# Side-chain substitutions in a minibinder against an Acidobacteriota transcriptional repressor

The site on this transcriptional repressor from Acidobacteriota posed a mixed chemical problem. Its largely helical surface carried several arginines and a lysine beside exposed valine and tyrosine side chains. Covering nonpolar groups like these excludes water, but taking water away from the neighbouring charges comes at a cost.

Target sequence: MPIESGAFRRPLAQELISRGVRMTRRRRLLVEIIQGAERHPDAVSLWQRARAQDATLNKVTVYRTLGMLKRQGLVDELDLMHLEGEKHFYEARPTRDHIHLACIKCGRIQEFESSLFEKLKGQIERERRFRIEVVRVEAGGYCDRCQE

Starting minibinder, 86 residues: GVYVTVTDEDDARLYQLRSEDGSRDVNFLADDDENGRSEIYMLAGDDLFKAESDDEEELARLAREYLRAHGLDADDVEFVFVPPRQ

Backbone model:
């Protein structure tokens, strides 16, 4: 049965279920927050958002869930060039690869996509006979507000 | 003294440890090894510690060291990495 083609990403919950992961209410809550987030949450903000619906949720459970999602390849852990210290940020693995642009001065994060990135991946796979399963690209610089 | 509360989650066991005066608090998850390895996640405030091993005695030792480093006497705490019966 054909899946609607467009650019829509399957819900993370469906991906986890298809991989045999037991989908508890807490896991569903956390993955839905991650997948719907406008900003890339860190663990503490994810926990705070989730507590609005489950006040008994322990923060250590959030860290374990993030670890599981990362091991499954469904979430990317971003350090954003450590511009915000040792914090780690999390995003649902995108259906298209993109570049994170981090402003060194103000910390603003932007995303950039280009078809040239897919061409570069193709070139790498051909020239190295290497199957790319995951790629992350981060660039540090200065946003339009912070250019000298 | 340490007060310990244990709650079973679907695929992990949650230990909540508090000092008697309530000033120290550690939350600790132990995974019961569905993947053939045991793991722990321990959190005091924002100080996260995680480890995995096929040696449960090593994990228990690391857990006690972490608890002691955070002011909690762990010598009389027994950590169980056995899956809940079902």
């Amino acid at each position: 049965m054909p899946i609607e083609s467009g650019a829509f990403r399957r819900p993370l919950a469906q991906e986890l279920i298809s991989r045999g992961v037991r989908m508890t209410r807490r896991r569903r809550l956390l993955v839905e927050i991650i997948q719907g987030a406008e900003r890339h949450p860190d663990a503490v903000s994810l926990w705070q958002r989730a507590r609005a619906q489950d006040a008994t949720l322990n923060k250590v459970t959030v860290y374990r869930t993030l670890g599981m999602l990362k091991r499954q390849g469904l979430v990317d852990e971003l350090d954003l060039m450590h511009l915000e210290g040792e914090k780690h940020f999390y995003e649902a693995r995108p259906t298209r690869d993109h570049i994170h642009l981090a402003c060194i001065k103000c910390g603003r994060i932007q995303e950039f996509e280009s078809s040239l990135f897919e061409k570069l991946k193709g070139q790498i796979e051909r020239e190295r006979r290497f199957r790319i399963e995951v790629v992350r690209v981060e660039a540090g610089g200065y946003c339009d507000r912070c250019q000298e | 003294g340490v007060y310990v509360t244990v709650t079973d989650e679907d695929d992990a066991r949650l230990y909540q440890l508090r000092s008697e005066d309530g000033s120290r608090d550690v939350n600790f998850l132990a995974d019961d090894d569905e993947n053939g390895r045991s793991e722990i996640y321990m959190l005091a405030g924002d100080d996260l510690f995680k480890a995995e091993s096929d040696d449960e005695e090593e994990l228990a030792r690391l857990a006690r060291e972490y608890l002691r480093a955070h002011g909690l006497d762990a010598d009389d705490v027994e950590f169980v990495f056995v899956p809940p019966r079902q």

All structures and changes in binding described here were computed, and none was measured in an experiment.

In the starting model, binder residues L29, Y41, L43 and L48 lay across the patch formed by target V60, T61, Y63 and R64. Around them, binder E9, D11, D31, E39 and D46 formed salt bridges.

## Step 1: F28A+D33M

F28A+D33M was predicted to stabilize the complex. On the binder's third strand, D33 had lacked a steady partner, whereas methionine rested against target R71. Position 28 only grazed target V60 before and after, and binder D11 switched its salt bridge from target R64 to R22. Methionine may have suited the arginine's hydrocarbon stem, although neither substitution was tested alone. Both were carried forward.

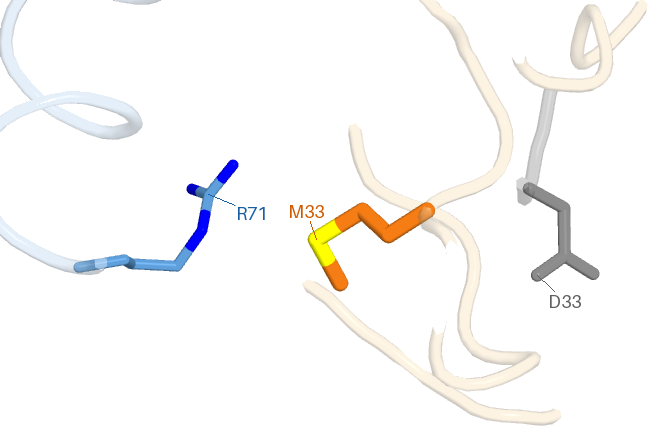
D33M beside target R71, with the old side chain in gray, the new one in orange and the target in blue. Each close-up shows one of several predicted models, with close polar atoms joined by dashes; some don't hold up in repeat predictions, and the text doesn't count them.

## Step 2: E9A+M42S

The prediction for E9A+M42S was a strongly destabilized complex, and the pair was dropped. E9, on the binder's first strand, had made a salt bridge with target R26 and a hydrogen bond to target T61, neither of which an alanine side chain can form. Binder M42 had hardly reached target V60, though it may have supported the fourth strand. The variant could not be placed reliably, leaving its contacts unknown.

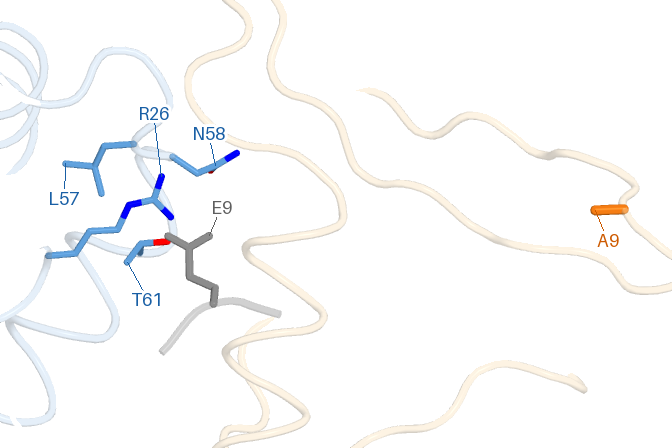
E9A laid onto the earlier design's pose, near target R26, N58 and T61.

## Step 3: E9Q+L29S

E9Q+L29S was expected to destabilize the complex and was not kept. Glutamine still touched target R26 but lacked the salt bridge, and its hydrogen bond went to the backbone of target T56 instead of T61. On the third strand, serine gave up most of leucine's packing against target V60, T61 and R64. Binder D10 picked up a salt bridge to target R26, apparently too little compensation.

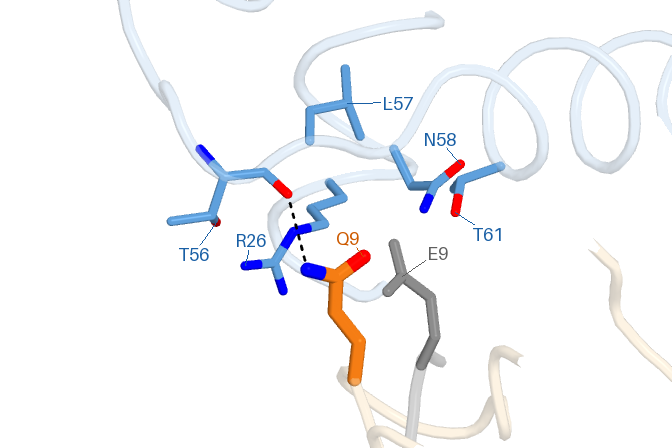
E9Q with target R26, T56 and T61.

## Step 4: L14D+E39K

With L14D+E39K, the complex was predicted to be greatly destabilized. Binder L14, on the second strand, had leaned on target N58, while E39, on the fourth, had paired with target R64 and R71. No dependable binding arrangement emerged. Lysine facing those arginines plausibly caused repulsion, but replacing leucine with aspartate, a poor strand former, could also have hurt. Neither was retained.

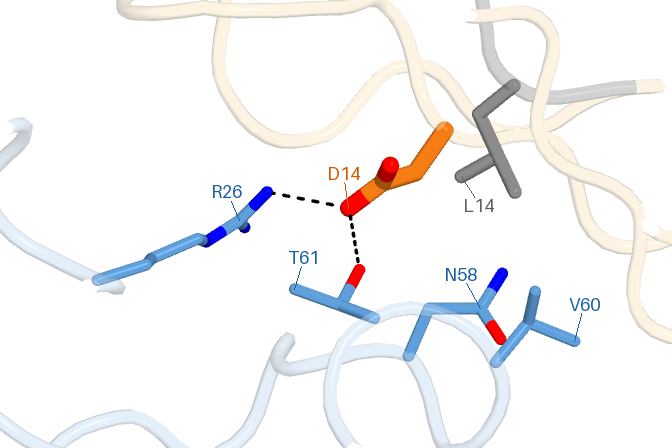
L14D near target R26, N58, V60 and T61.

## Step 5: A12K

A12K alone destabilized the modelled complex, so alanine stayed. Its methyl group had sat against target R64 from the binder's second strand. Lysine brought a positive charge close to that same arginine, making repulsion the likely explanation. Binder R85 also lost its packing against target R22.

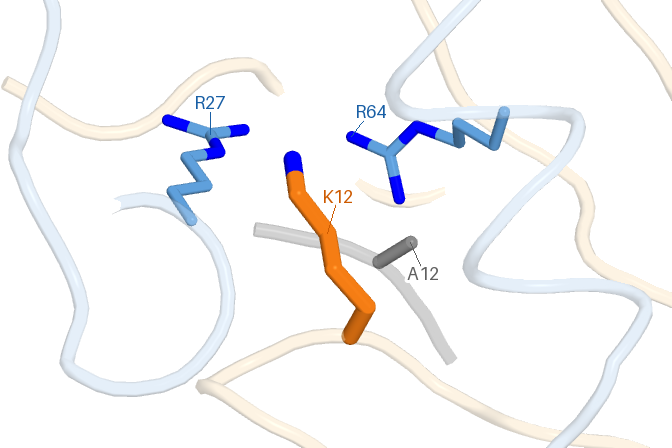
A12K beside target R27 and R64.

## Step 6: Y41M+L43F

Y41M+L43F was predicted to destabilize the complex severely and was set aside. These fourth-strand residues had covered the target's helical surface, tyrosine contacting Y63 and R64, and leucine contacting K59, V60 and Y63. The variant's placement was too uncertain to read new contacts. A rigid phenyl ring may have crowded the space that leucine occupied, though the methionine's contribution could not be separated.

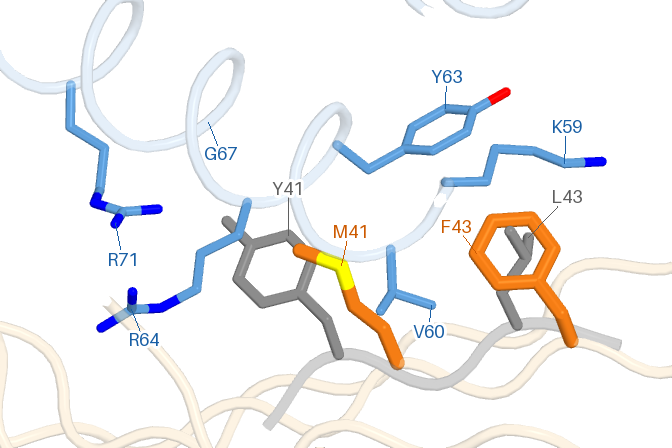
Y41M+L43F facing target K59, V60, Y63 and R64.

## Step 7: N27K

N27K left the predicted stability of the complex about the same. From the third strand, asparagine had touched target N58 and V60. Lysine packed against and hydrogen-bonded to N58, while binder L14 lost contact with that residue. Unlike the lysine at binder position 12, this one met a neutral partner, which may explain the tolerance. It was not adopted.

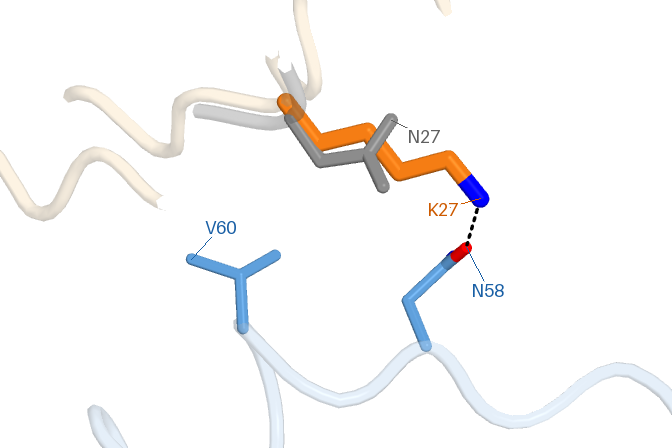
N27K next to target N58 and V60.

## Step 8: Y41D+R85P

Y41D+R85P made no appreciable difference to computed stability and was not carried forward. Aspartate lost tyrosine's contact with target Y63 but formed a salt bridge with target R64, perhaps an even trade of packing for charge pairing. In the binder's tail, proline removed a positive charge near target R22, along with most of the contact there.

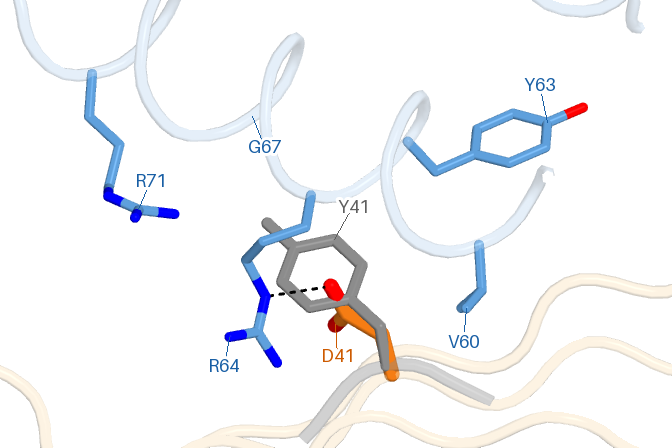
Y41D with target Y63, R64 and R71.

## Step 9: E9S+L48G

For E9S+L48G, a large destabilization of the complex was predicted. Serine is uncharged and much shorter than the glutamate that had reached target R26 and T61. Glycine removed the fifth-strand side chain that had lain against target Y63. Either loss could have mattered, and there was no trustworthy model of the bound variant to distinguish them. The pair was discarded.

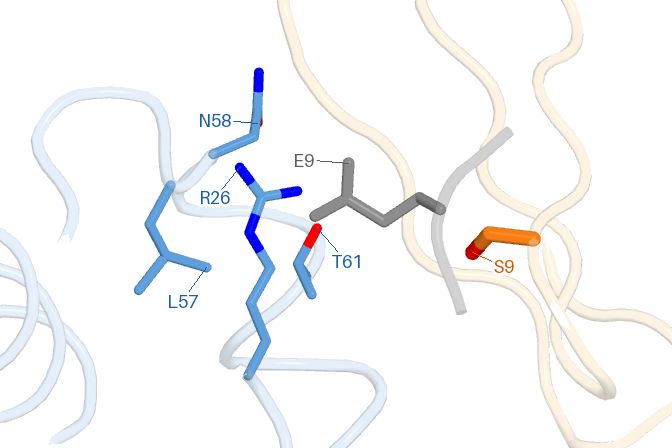
E9S superimposed on the earlier design's pose, beside target R26 and T61.

## Step 10: E9Y+M42K

E9Y+M42K sharply destabilized the complex in the prediction, leaving the best design so far unchanged. Tyrosine offered bulk and a hydroxyl but no negative charge for target R26. Lysine added a positive charge where methionine had only brushed target V60. Both plausibly worsened the match to a basic surface, although the variant's position on the target remained unresolved.

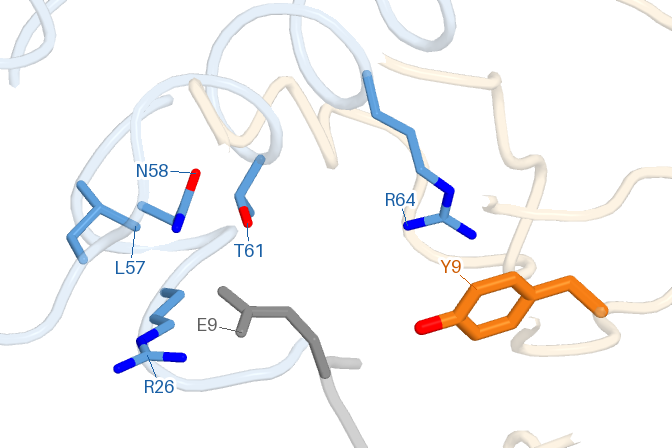
E9Y placed on the earlier design's pose, near target R26, T61 and R64.

## Step 11: D32Q

D32Q was predicted to stabilize the complex and joined F28A+D33M in the best design so far. Neither residue at this third-strand position made a steady target contact, so direct interactions did not explain the gain. Elsewhere, binder G45 gained a backbone hydrogen bond to target K59, and binder L14 lost its contact with target N58. Glutamine generally suits strands better than aspartate and might have subtly adjusted the sheet.

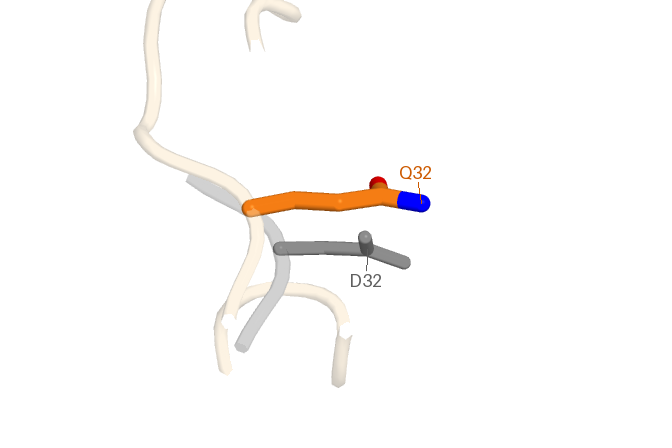
D32Q, with no target residue close enough to be drawn.

## Step 12: E9T+L43V

Combining E9T+L43V was expected to destabilize the complex, and the pair was not kept. Threonine made no lasting target contact, forfeiting glutamate's links to target R26 and T61. Valine maintained leucine's packing against target V60 and Y63 but no longer reached K59. The loop after position 9 also changed partners, with binder D10 losing hydrogen bonds to target T24, R27 and R64 and gaining one to R22.

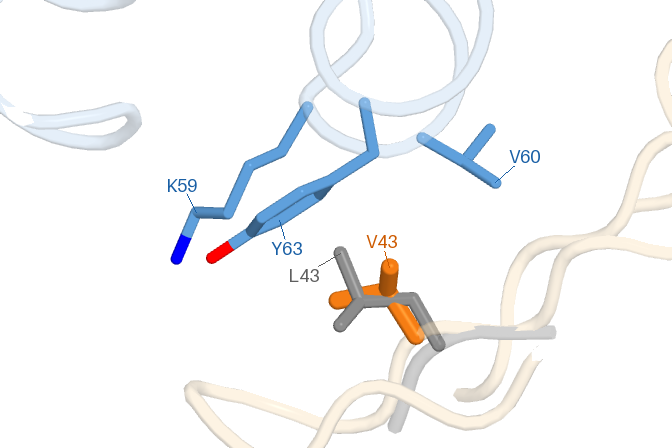
L43V against target K59, V60 and Y63.

## Step 13: V82D

Predicted stability was essentially unchanged by V82D, so valine remained. This loop position near the binder's C-terminus had no steady target partner in either form. Binder E34 gained a salt bridge with target R71, while binder G45 lost its hydrogen bond to target K59. Extra negative charge away from the interface seemed to offer little.

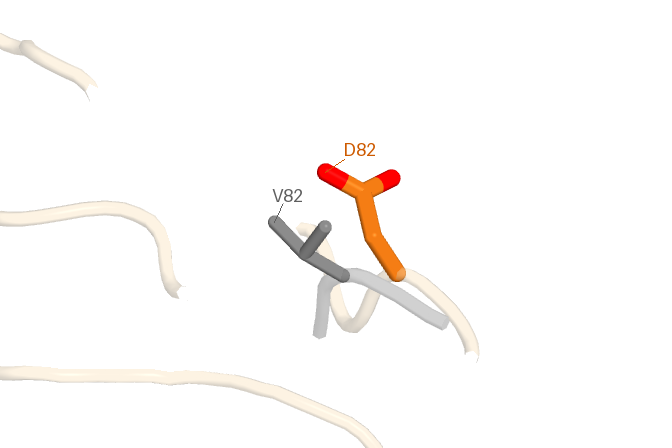
V82D, with no target residue within drawing range.

## Step 14: L43V

On its own, L43V was predicted neither to stabilize nor to destabilize the complex, and it was not adopted. Valine again covered target V60 and Y63 without reaching K59, and binder D11 lost its salt bridge to target R27. Because step 12 began from the same design, this result pointed to E9T as the likely source of that earlier penalty.

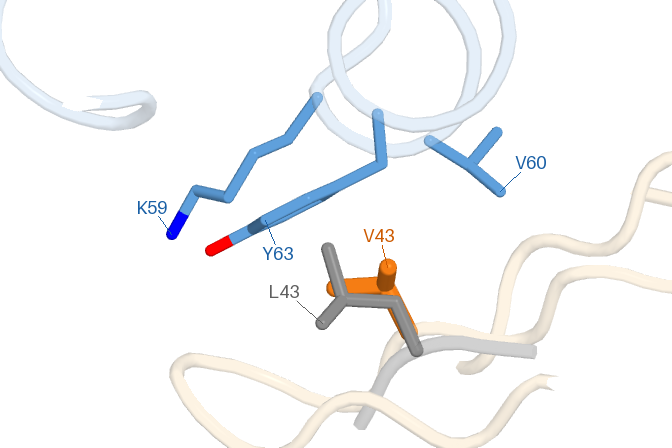
L43V alongside target K59, V60 and Y63.

## Step 15: D31G+M33N

D31G+M33N stabilized the modelled complex, and both substitutions were carried forward. Glycine surrendered a salt bridge to target R64, but neighbouring binder Q32 gained a backbone hydrogen bond to that arginine. Asparagine preserved the contact with target R71, and binder E34 settled against target M68, although binder D10 lost hydrogen bonds. Glycine's flexibility may have let the third strand fit differently, but neither substitution could be credited alone.

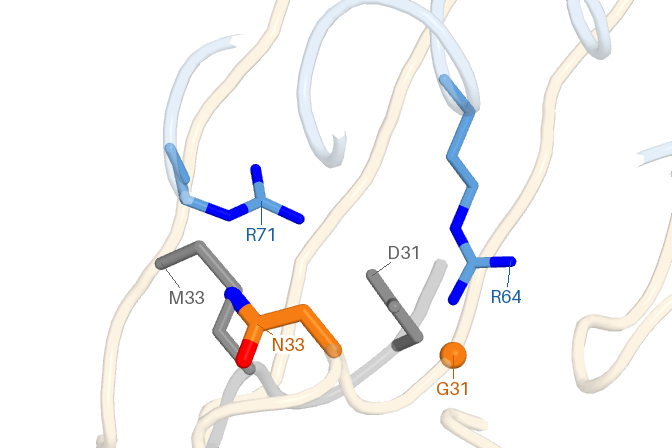
D31G+M33N near target R64 and R71.

## Step 16: A28V+Q32E

A28V+Q32E was computed to be roughly neutral for the complex and was left out. Binder position 28 had no steady target contact as either alanine or valine. Glutamate at 32 kept the backbone hydrogen bond to target R64, consistent with an interaction that depended little on the side chain.

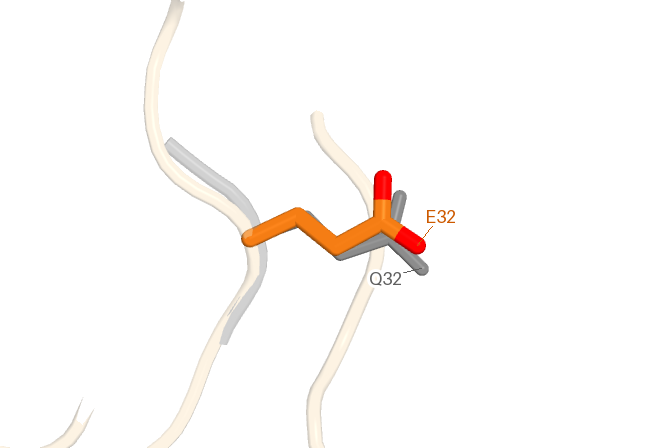
Q32E, with no target residue near enough to appear.

## Step 17: Q32E+E39Q

Q32E+E39Q was predicted to destabilize the complex and was rejected. The backbone bond from binder position 32 persisted, but glutamine at 39 replaced salt bridges to target R64 and R71 with a hydrogen bond to R64. Binder N33 also lost contact with target R71. Since Q32E had been tolerated alongside A28V, losing the charge at 39 was the likelier cause.

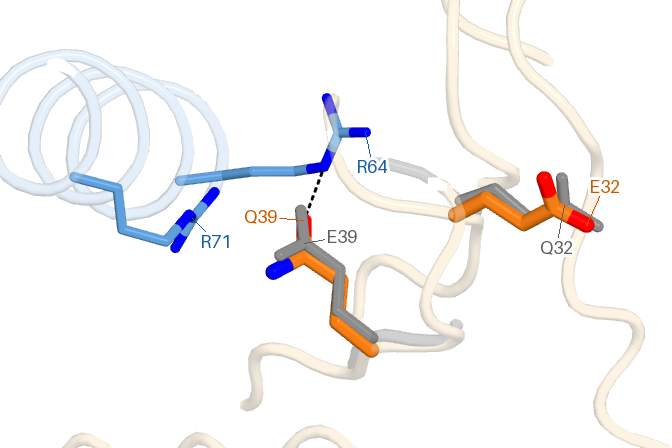
Q32E+E39Q with target R64 and R71.

## Step 18: R85P

R85P produced no clear change in predicted stability, and arginine was retained. In the binder's tail, a backbone hydrogen bond to target R22 gave way to proline packing against the same residue. Together with step 8, this suggested a permissive edge of the interface.

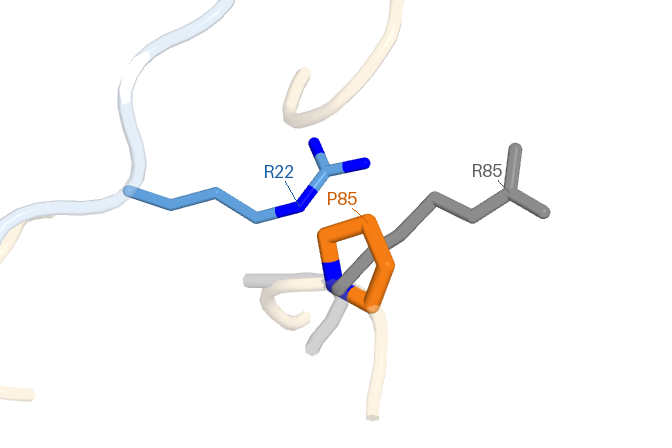
R85P beside target R22.

## The final design and what the predictions favored

The best design overall came from step 15 and differed from the start by F28A+D31G+D32Q+D33N. Together, these substitutions were predicted to stabilize the complex greatly, and the interface was modelled with confidence.

Final sequence: GVYVTVTDEDDARLYQLRSEDGSRDVNALAGQNENGRSEIYMLAGDDLFKAESDDEEELARLAREYLRAHGLDADDVEFVFVPPRQ

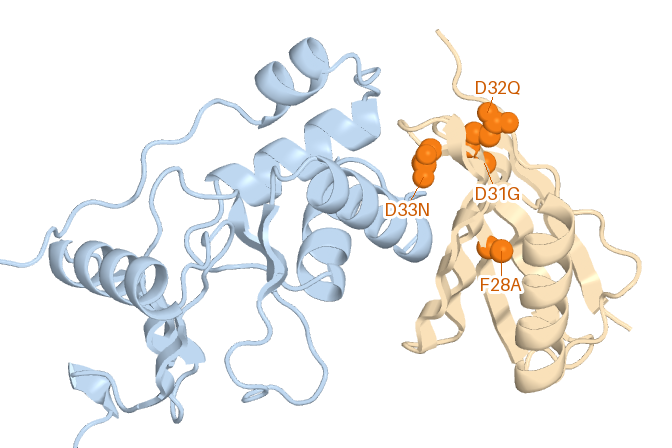
The whole final complex, with the target in pale blue, the binder in pale orange and side chains that differ from the start as orange spheres.

The predictions favored acidic side chains placed directly opposite the target's arginines. The best-supported cases were binder E9, facing target R26, and binder E39, facing target R64 and R71. Every variant replacing either fared worse, although each carried a second substitution. Binder D11 and D46 supplied further salt bridges but were never varied.

Between those charges, the preferred models covered target V60 and Y63 with binder L29, Y41, L43 and L48. Aliphatic side chains appeared to suit the leucine positions, with valine tolerated at 43, while 41 also accepted an aspartate that paired with target R64. At binder positions 31 to 33, the predictions favored neutral glycine, glutamine and asparagine over the original run of aspartates, so more negative charge was not automatically helpful.

The predictions argued against lysine near target R64, most directly at binder position 12 and probably at 39. More tentatively, because the evidence came from paired substitutions, they disfavored small or polar replacements for binder L14, L29 and L48, replacing M42, and a bulky aromatic ring at 43.